Engineer: The target is an HTH gntR-type domain-containing protein from Pseudomonadota: MNMVTETATKESSATRGAYLKLREMILTGEIEPGFKLKIEQLRRLLDLGSSPVREALSLLTSDKLVERIDQRGFRAAPVSKANFEEILMLRCTLEDMALRASIANADAAWEERLILKHYHMNKARGGEVVTFEAAHKAFHMALLDQSGLPMLEGYCSQLYDLNIRYRYLAAGGKSYQKRSIETEHQEIMDAALGKDADNACKLLLNHYRRTGEYLSSQMDT

The starting minibinder is: MEYLKRFENNPEFKKLVKQHEKDLKKLIKETGGDEEAIYVLEYKFKVFLRKKFLKPEELKNYSF

Structure prediction before any mutation:
């Protein structure tokens, strides 16, 4: 292995670490919406050079979690009720398409992946919030990951992150649950495994609408 | 599965459950009790039984 290869690997790892840390801080609200992200402060926080930090911010801009505000400036993406409602509408529309395609393409491997993600989500319930939310996302993405439409799946994943950020912000950095969503997840999975696309999509969209209507109402003040 | 209980004395149902118990014991032995593998096997069997014994309208109401 030559020195160039080893150096590139270390910088790629540094960029990935910076990306994941900043992403978590933005999603949970530790970095507040609209907050200016100064390179000098981030370099010190992360103990990294400017190149990995800028690369991480560029990746976060592609995720729509960060915005550019001038030639060298960045900020955590702002939030609004209008933006949340647009995200919810897009999620419902695109996930309906993706779930129908997933079910149409169902095979044994997909069914086993889905069941396994459901298991991991249930095991994570009641533990660390960030760990549960990661498993929760993995379950929702597993529903869609047999669609054969990787661009659609990518948009669904991106919109999921933008949506969950609103949940974190409403709960002061904690995930909010007033009802038992465990039953809802099981019902969605059972409909999908039974290849009832209409019912699976109805259940999934109702699942999102119930949480989304609550979150939207919290932004009316 | 409570809504499958009405079949518990059905000969075909009993045969399938008995075979599943054998498959489960084999899986436990082969994997050392891997919780993930067990969960997947159990869930797939539950779905299989629902498809085999429940009417279409009953399948739409999985969460009885």
């Amino acid at each position: 292995m030559n020195m160039v290869t080893e150096t590139a690997t270390k910088e790629s790892s540094a960029t990935r670490g910076a990306y994941l840390k900043l992403r978590e801080m933005i999603l949970t609200g530790e970095i507040e919406p609209g907050f200016k992200l100064k390179i000098e402060q981030l370099r010190r926080l992360l103990d990294l050079g400017s190149s990995p930090v800028r690369e991480a911010l560029s990746l976060l801009t592609s995720d729509k979690l960060v915005e550019r505000i001038d030639q060298r400036g960045f900020r955590a993406a702002p939030v609004s009720k209008a933006n949340f409602e647009e995200i919810l509408m897009l999620r419902c529309t695109l996930e309906d398409m993706a779930l129908r395609a997933s079910i149409a393409n169902a095979d044994a491997a997909w069914e086993e992946r889905l069941i396994l993600k459901h298991y991991h989500m249930n095991k994570a319930r009641g533990g660390e919030v960030v760990t549960f939310e990661a498993a929760h996302k993995a379950f929702h993405m597993a529903l869609l990951d047999q669609s054969g439409l990787p661009m659609l799946e990518g948009y669904c994943s991106q919109l999921y992150d933008l949506n969950i950020r609103y949940r974190y912000l409403a709960a002061g950095g904690k995930s909010y649950q007033k009802r038992s969503i465990e039953t809802e997840h099981q019902e969605i999975m059972d409909a999908a495994l039974g290849k009832d696309a209409d019912n699976a999509c109805k259940l999934l969209l109702n699942h999102y609408r119930r949480t989304g209507e609550y979150l939207s109402s919290q932004m009316d003040t | 599965m409570e809504y499958l209980k009405r079949f518990e004395n059905n000969p075909e149902f009993k045969k399938l459950v008995k075979q599943h118990e054998k498959d489960l014991k084999k899986l436990i032995k082969e994997t050392g009790g891997d919780e993930e593998a067990i969960y997947v096997l159990e869930y797939k069997f539950k779905v299989f039984l629902r498809k085999k014994f429940l009417k279409p309208e009953e399948l739409k109401n999985y969460s009885f």

Analyst: All structures, and all gains or losses in binding, are computed rather than measured.

Engineer: Evaluate p.Glu35Ile with p.Arg50Met, both in the binder's third helix. Glu35 hydrogen-bonds to target Tyr119 and pairs with Lys123; Arg50 forms a salt bridge with target Asp190.

Analyst: This design probably falls far short of the template, our best so far, here the starting sequence. No reliable pose emerges. Neither replacement can form a salt bridge, but their effects can't be separated.

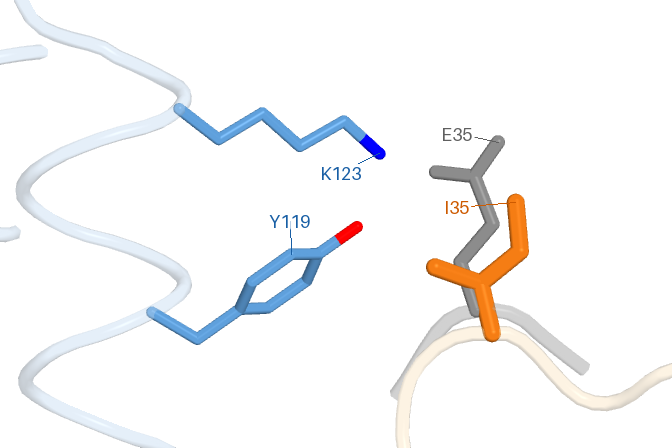
Binder p.Glu35Ile near Tyr119 and Lys123, with the old side chain gray, the new one orange and target residues blue. The close-ups each come from a single predicted structure, whose polar contacts are dashed; some don't hold up in repeat predictions, and the text doesn't count them.

Engineer: Where do p.Tyr39Leu, p.Arg50Tyr, p.Lys60Ile and p.Tyr62Leu leave us? Tyr39 packs against target Ile115 and Tyr119 and hydrogen-bonds to His118. Lys60, in helix four, grazes target Asp196 and Asn199; Tyr62, in the tail, brushes Glu187.

Analyst: Far behind in predicted binding, with placement uncertain. Losing Tyr39's ring and hydroxyl, or Arg50's charge, could contribute.

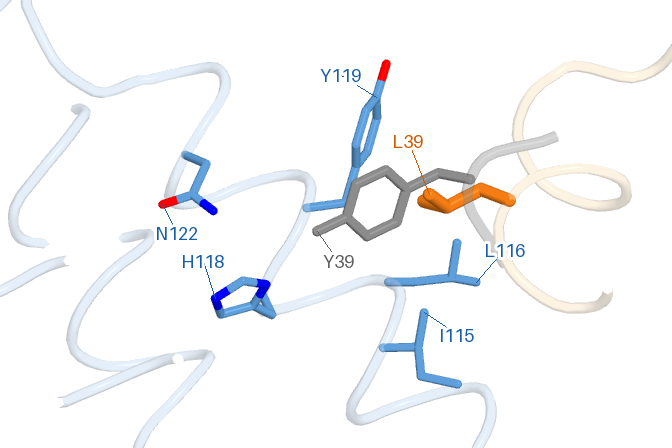
Binder p.Tyr39Leu beside target Ile115, His118 and Tyr119.

Engineer: Do p.Glu35Pro, p.Glu36Phe and p.Tyr62Phe improve or worsen binding? Glu36, in helix three, rests against target Leu116, Tyr119 and His120, hydrogen-bonding to the histidine.

Analyst: They worsen it greatly in the prediction, and docking is unresolved. Phenylalanine can't reproduce Glu36's hydrogen bond, which may matter.

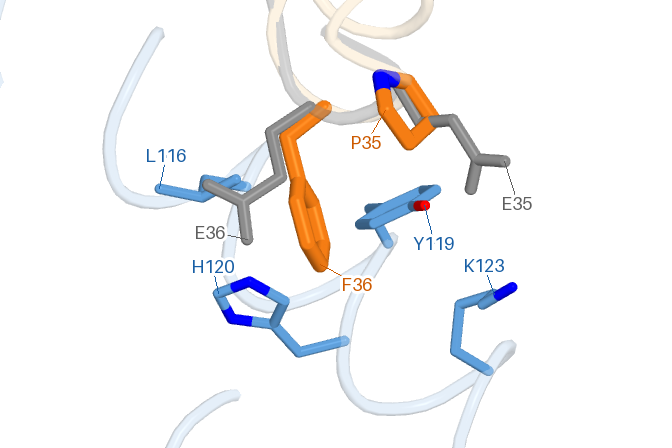
Binder p.Glu36Phe and p.Glu35Pro overlaid on the template's pose near target Tyr119 and His120.

Engineer: Assess p.Val40Phe, p.Lys44Glu, p.Arg50Glu and p.Lys60Arg. In helix three, Val40 nestles against target Glu112, Ile115 and Leu116, while Lys44 pairs with Glu112.

Analyst: They probably underperform the template badly, and no convincing complex forms. The new glutamates would face acidic Glu112 and Asp190, suggesting repulsion, and phenylalanine may crowd valine's spot.

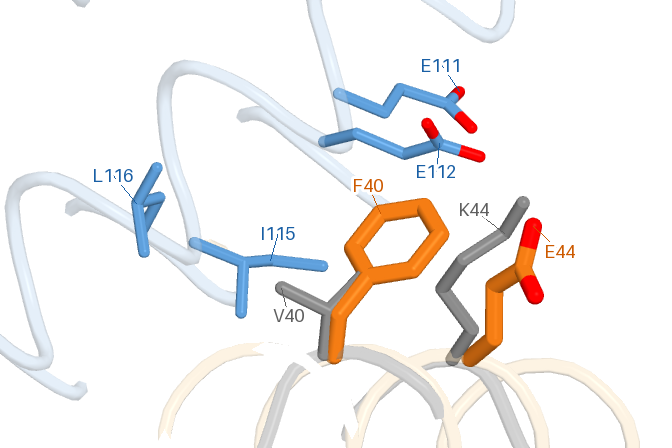
Binder p.Lys44Glu and p.Val40Phe overlaid on the template's pose near target Glu112 and Ile115.

Engineer: Where does p.Glu36Arg with p.Tyr43Leu and p.Lys44Pro stand? Tyr43, midway along helix three, lies against target Ile115, Met189, Asp190 and Leu193, hydrogen-bonding to Asp190.

Analyst: Far behind, computationally, without a dependable pose. Leucine lacks tyrosine's reach and hydroxyl, and a mid-helix proline could distort the binding surface.

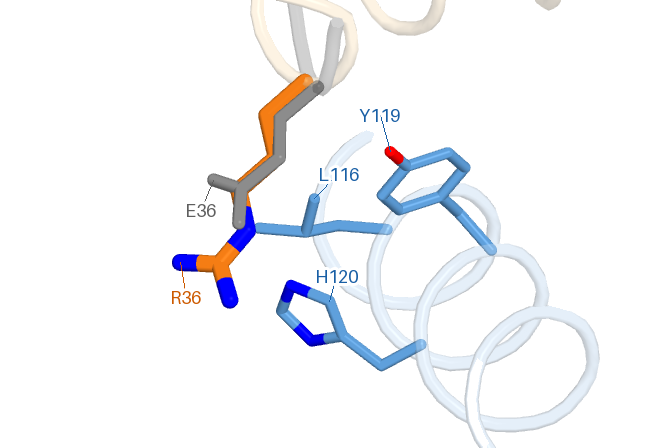
Binder p.Glu36Arg overlaid on the template's pose near target Leu116, Tyr119 and His120.

Engineer: Do p.Glu30Lys, p.Leu41Lys, p.Lys60Leu and p.Tyr62Phe help or hurt? Glu30, in helix two, and Leu41, in helix three, make no lasting target contact.

Analyst: Neither; predicted binding is about level, so the template stays. Leu60 packs against target Asn199 and Phe62 against Asp190, while the new lysines stay off the interface. These positions seem tolerant.

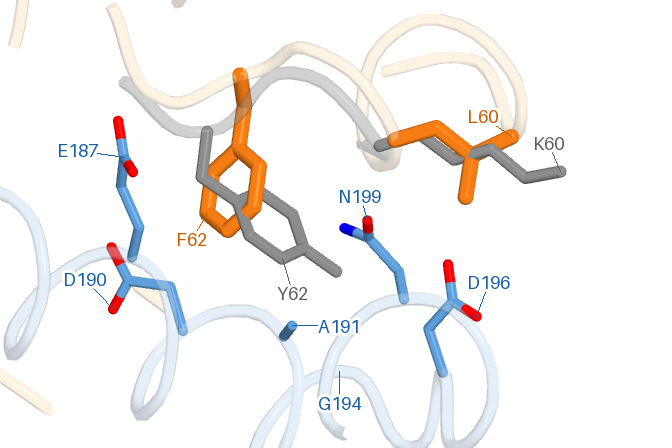
Binder p.Tyr62Phe and p.Lys60Leu near target Asp190 and Asn199.

Engineer: Evaluate p.Glu35Met, p.Val40Trp, p.Tyr43Val and p.Arg50Leu, at positions touching target Lys123, Leu116, Met189 and Asp190, respectively.

Analyst: The design probably does far worse, and its position is unclear. Tryptophan may overfill one spot while valine underfills another, and leucine can't pair with Asp190.

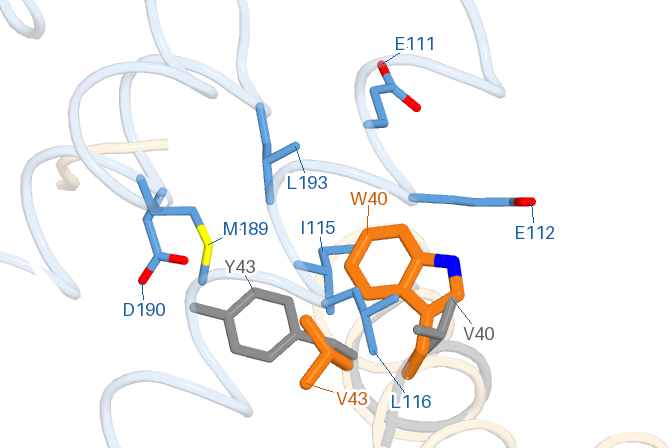
Binder p.Val40Trp and p.Tyr43Val overlaid on the template's pose near target Ile115, Met189 and Leu193.

Engineer: How do p.Tyr39Phe, p.Arg50Ser, p.Lys60Gln and p.Tyr62Ile compare? Tyr39 and Arg50 supply the bonds to target His118 and Asp190.

Analyst: Plainly behind in the model, with no trustworthy pose. Phenylalanine keeps the ring, perhaps softening the loss, but lacks the hydroxyl, and serine lacks arginine's charge.

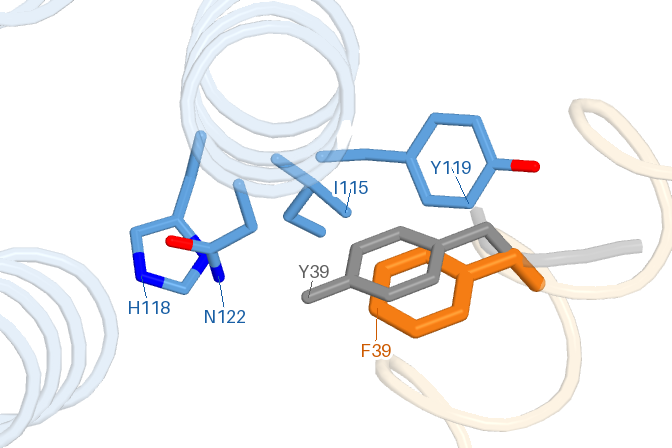
Binder p.Tyr39Phe beside target His118 and Tyr119.

Engineer: Is binding better or worse with p.Glu36Met, p.Lys44Tyr and p.Arg50Met? The old residues bond to target His120, Glu112 and Asp190.

Analyst: Much worse, as computed, and no binding mode is clear. Greasier side chains apparently can't make up for those polar links together.

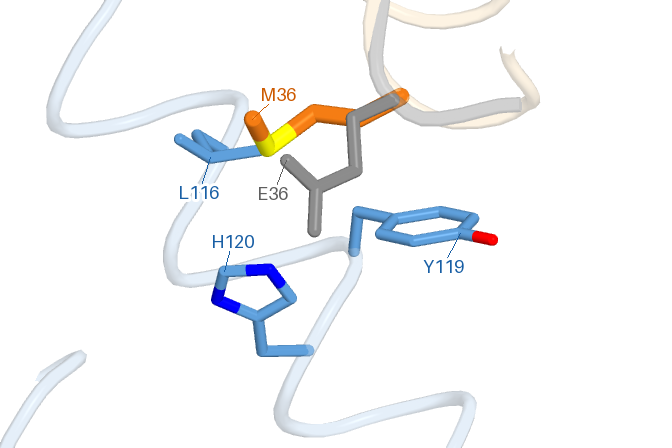
Binder p.Glu36Met overlaid on the template's pose near target Leu116 and His120.

Engineer: Assess p.Glu36Tyr, p.Tyr39Trp and p.Tyr62Asn. Glu36 and Tyr39 both lean on target Tyr119.

Analyst: They probably trail the template by a wide margin, with the pose in doubt. Larger rings may fit poorly here, even though both can hydrogen-bond.

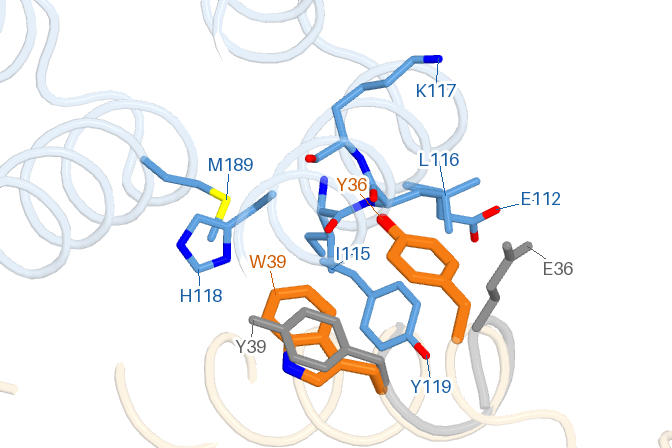
Binder p.Glu36Tyr and p.Tyr39Trp overlaid on the template's pose near target Leu116, His118 and Tyr119.

Engineer: Where does p.Lys44Leu with p.Lys60Arg stand? Lys44 has its salt bridge to target Glu112, and Lys60 only skims Asp196 and Asn199.

Analyst: Ahead in predicted binding, so this becomes the template. Leu44 packs against target Ile115, while Arg60 pairs with Asp196 and rests on Asn199. Leucine plausibly extends the hydrophobic patch, and arginine's broad charged tip may reach the aspartate more easily. Either could carry the gain.

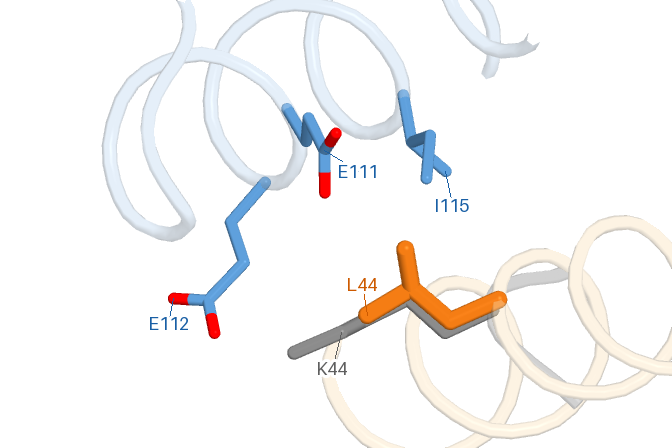
Binder p.Lys44Leu near target Glu112 and Ile115.

Engineer: Do p.Glu35Tyr, p.Leu44Met, p.Arg60Asp and p.Phe64Ser improve or worsen that? Leu44 and Arg60 hold those new contacts, and the backbone of terminal Phe64 hydrogen-bonds to target Gln186.

Analyst: They worsen predicted binding sharply, leaving no credible pose. Asp60 would face target Asp196, so repulsion is one suspect.

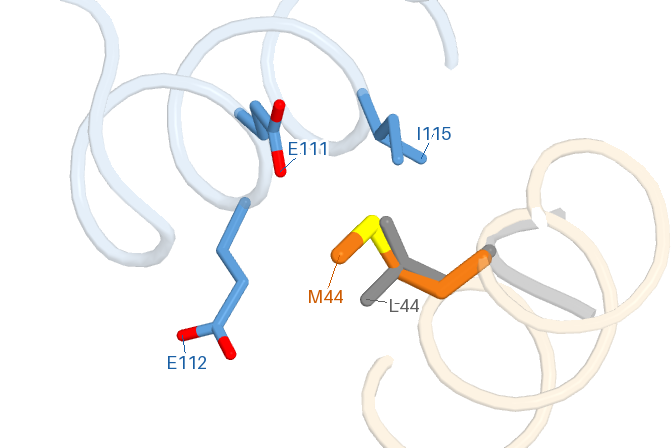
Binder p.Leu44Met near target Glu112 and Ile115.

Engineer: Evaluate p.Glu35Pro, p.Ala37Pro and p.Phe64Lys. Glu35 bonds to target Tyr119 and Lys123, and Phe64 to Gln186; Ala37, early in helix three, has no stable contact.

Analyst: This probably outperforms the template, and replaces it. Pro35 packs against target Tyr119, Pro37 and Lys64 make no steady contact, and binder Tyr62 gains a hydrogen bond to Asp190. Proline suits a helix's first turn and may stiffen it. Glu35's bonds look dispensable, so the earlier loss with p.Glu35Pro more likely involved p.Glu36Phe.

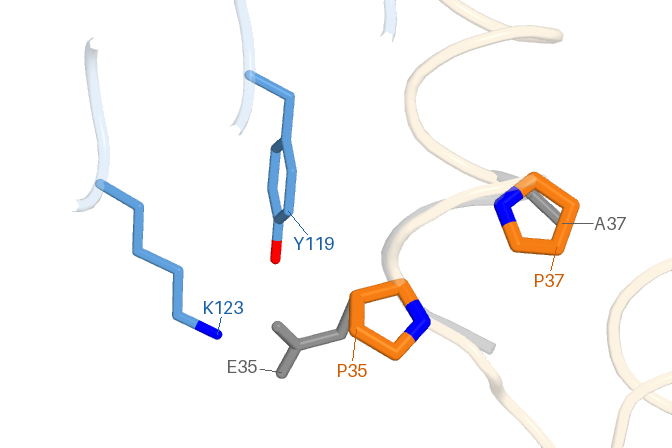
Binder p.Glu35Pro and p.Ala37Pro near target Tyr119 and Lys123.

Engineer: Where do p.Lys29Glu, p.Ile38Val, p.Phe45Gln and p.Phe48Glu put us? Lys29 is in helix two, the rest in helix three, and none consistently touches the target.

Analyst: Ahead, by prediction, and all are carried forward. The replacements also stay off the interface, but binder Lys51 gains a hydrogen bond to target Leu193's backbone. The helix may settle differently; direct contacts don't explain why.

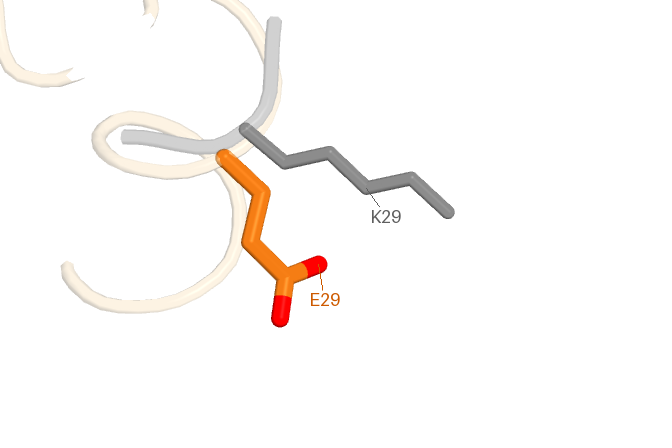
Binder p.Lys29Glu, with no target residue close enough to draw.

Engineer: Do p.Arg6Gln, p.Glu8Lys and p.Tyr62Asp help or hurt? Arg6 and Glu8, in helix one, have no persistent target contacts; Tyr62 hydrogen-bonds to target Asp190.

Analyst: They hurt predicted binding, so the template stays. Asp62 loses contact, perhaps repelled by target Asp190. Binder Ser63 now touches Glu187 and hydrogen-bonds to Asp190, apparently without compensating.

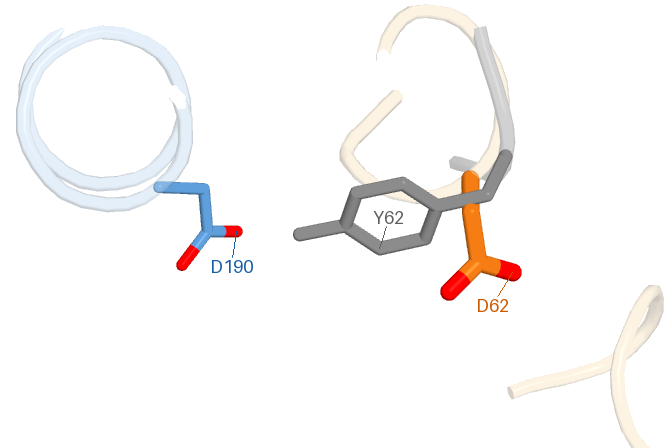
Binder p.Tyr62Asp near target Asp190.

Engineer: Which design is best overall?

Analyst: The one combining p.Lys29Glu, p.Glu35Pro, p.Ala37Pro, p.Ile38Val, p.Lys44Leu, p.Phe45Gln, p.Phe48Glu, p.Lys60Arg and p.Phe64Lys. It is predicted to bind far better than the start, with a confidently modelled interface: MEYLKRFENNPEFKKLVKQHEKDLKKLIEETGGDPEPVYVLEYLQKVELRKKFLKPEELRNYSK

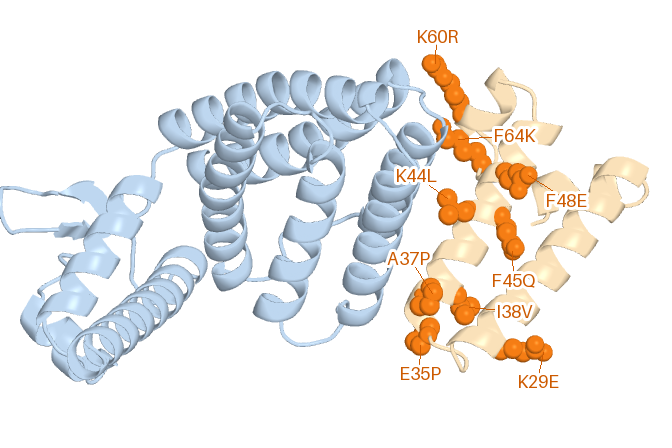
The final complex, with the target pale blue, the binder pale orange and substituted side chains as orange spheres.

Engineer: What does this target want from a binder?

Analyst: The predictions favor a helix covering target Ile115, Leu116, Tyr119, Met189 and Leu193. On the binder, that means compact hydrophobic Val40, Leu44 and Val47, plus Tyr39 and Tyr43, whose rings pack while hydrogen-bonding to target His118 and Asp190.

Around that patch, they favor binder Glu36 at target His120, Arg50 and Tyr62 at Asp190, Arg60 at Asp196, and Lys51 at Leu193's backbone, though it sits near like-charged Lys195. Prolines fit at the helix's start.

They disfavor acids facing the target's acids, bulky rings at binder positions 36 and 40, smaller residues at 43, mid-helix proline and replacing Arg50. Substitutions always came in groups, so each individual preference remains an inference.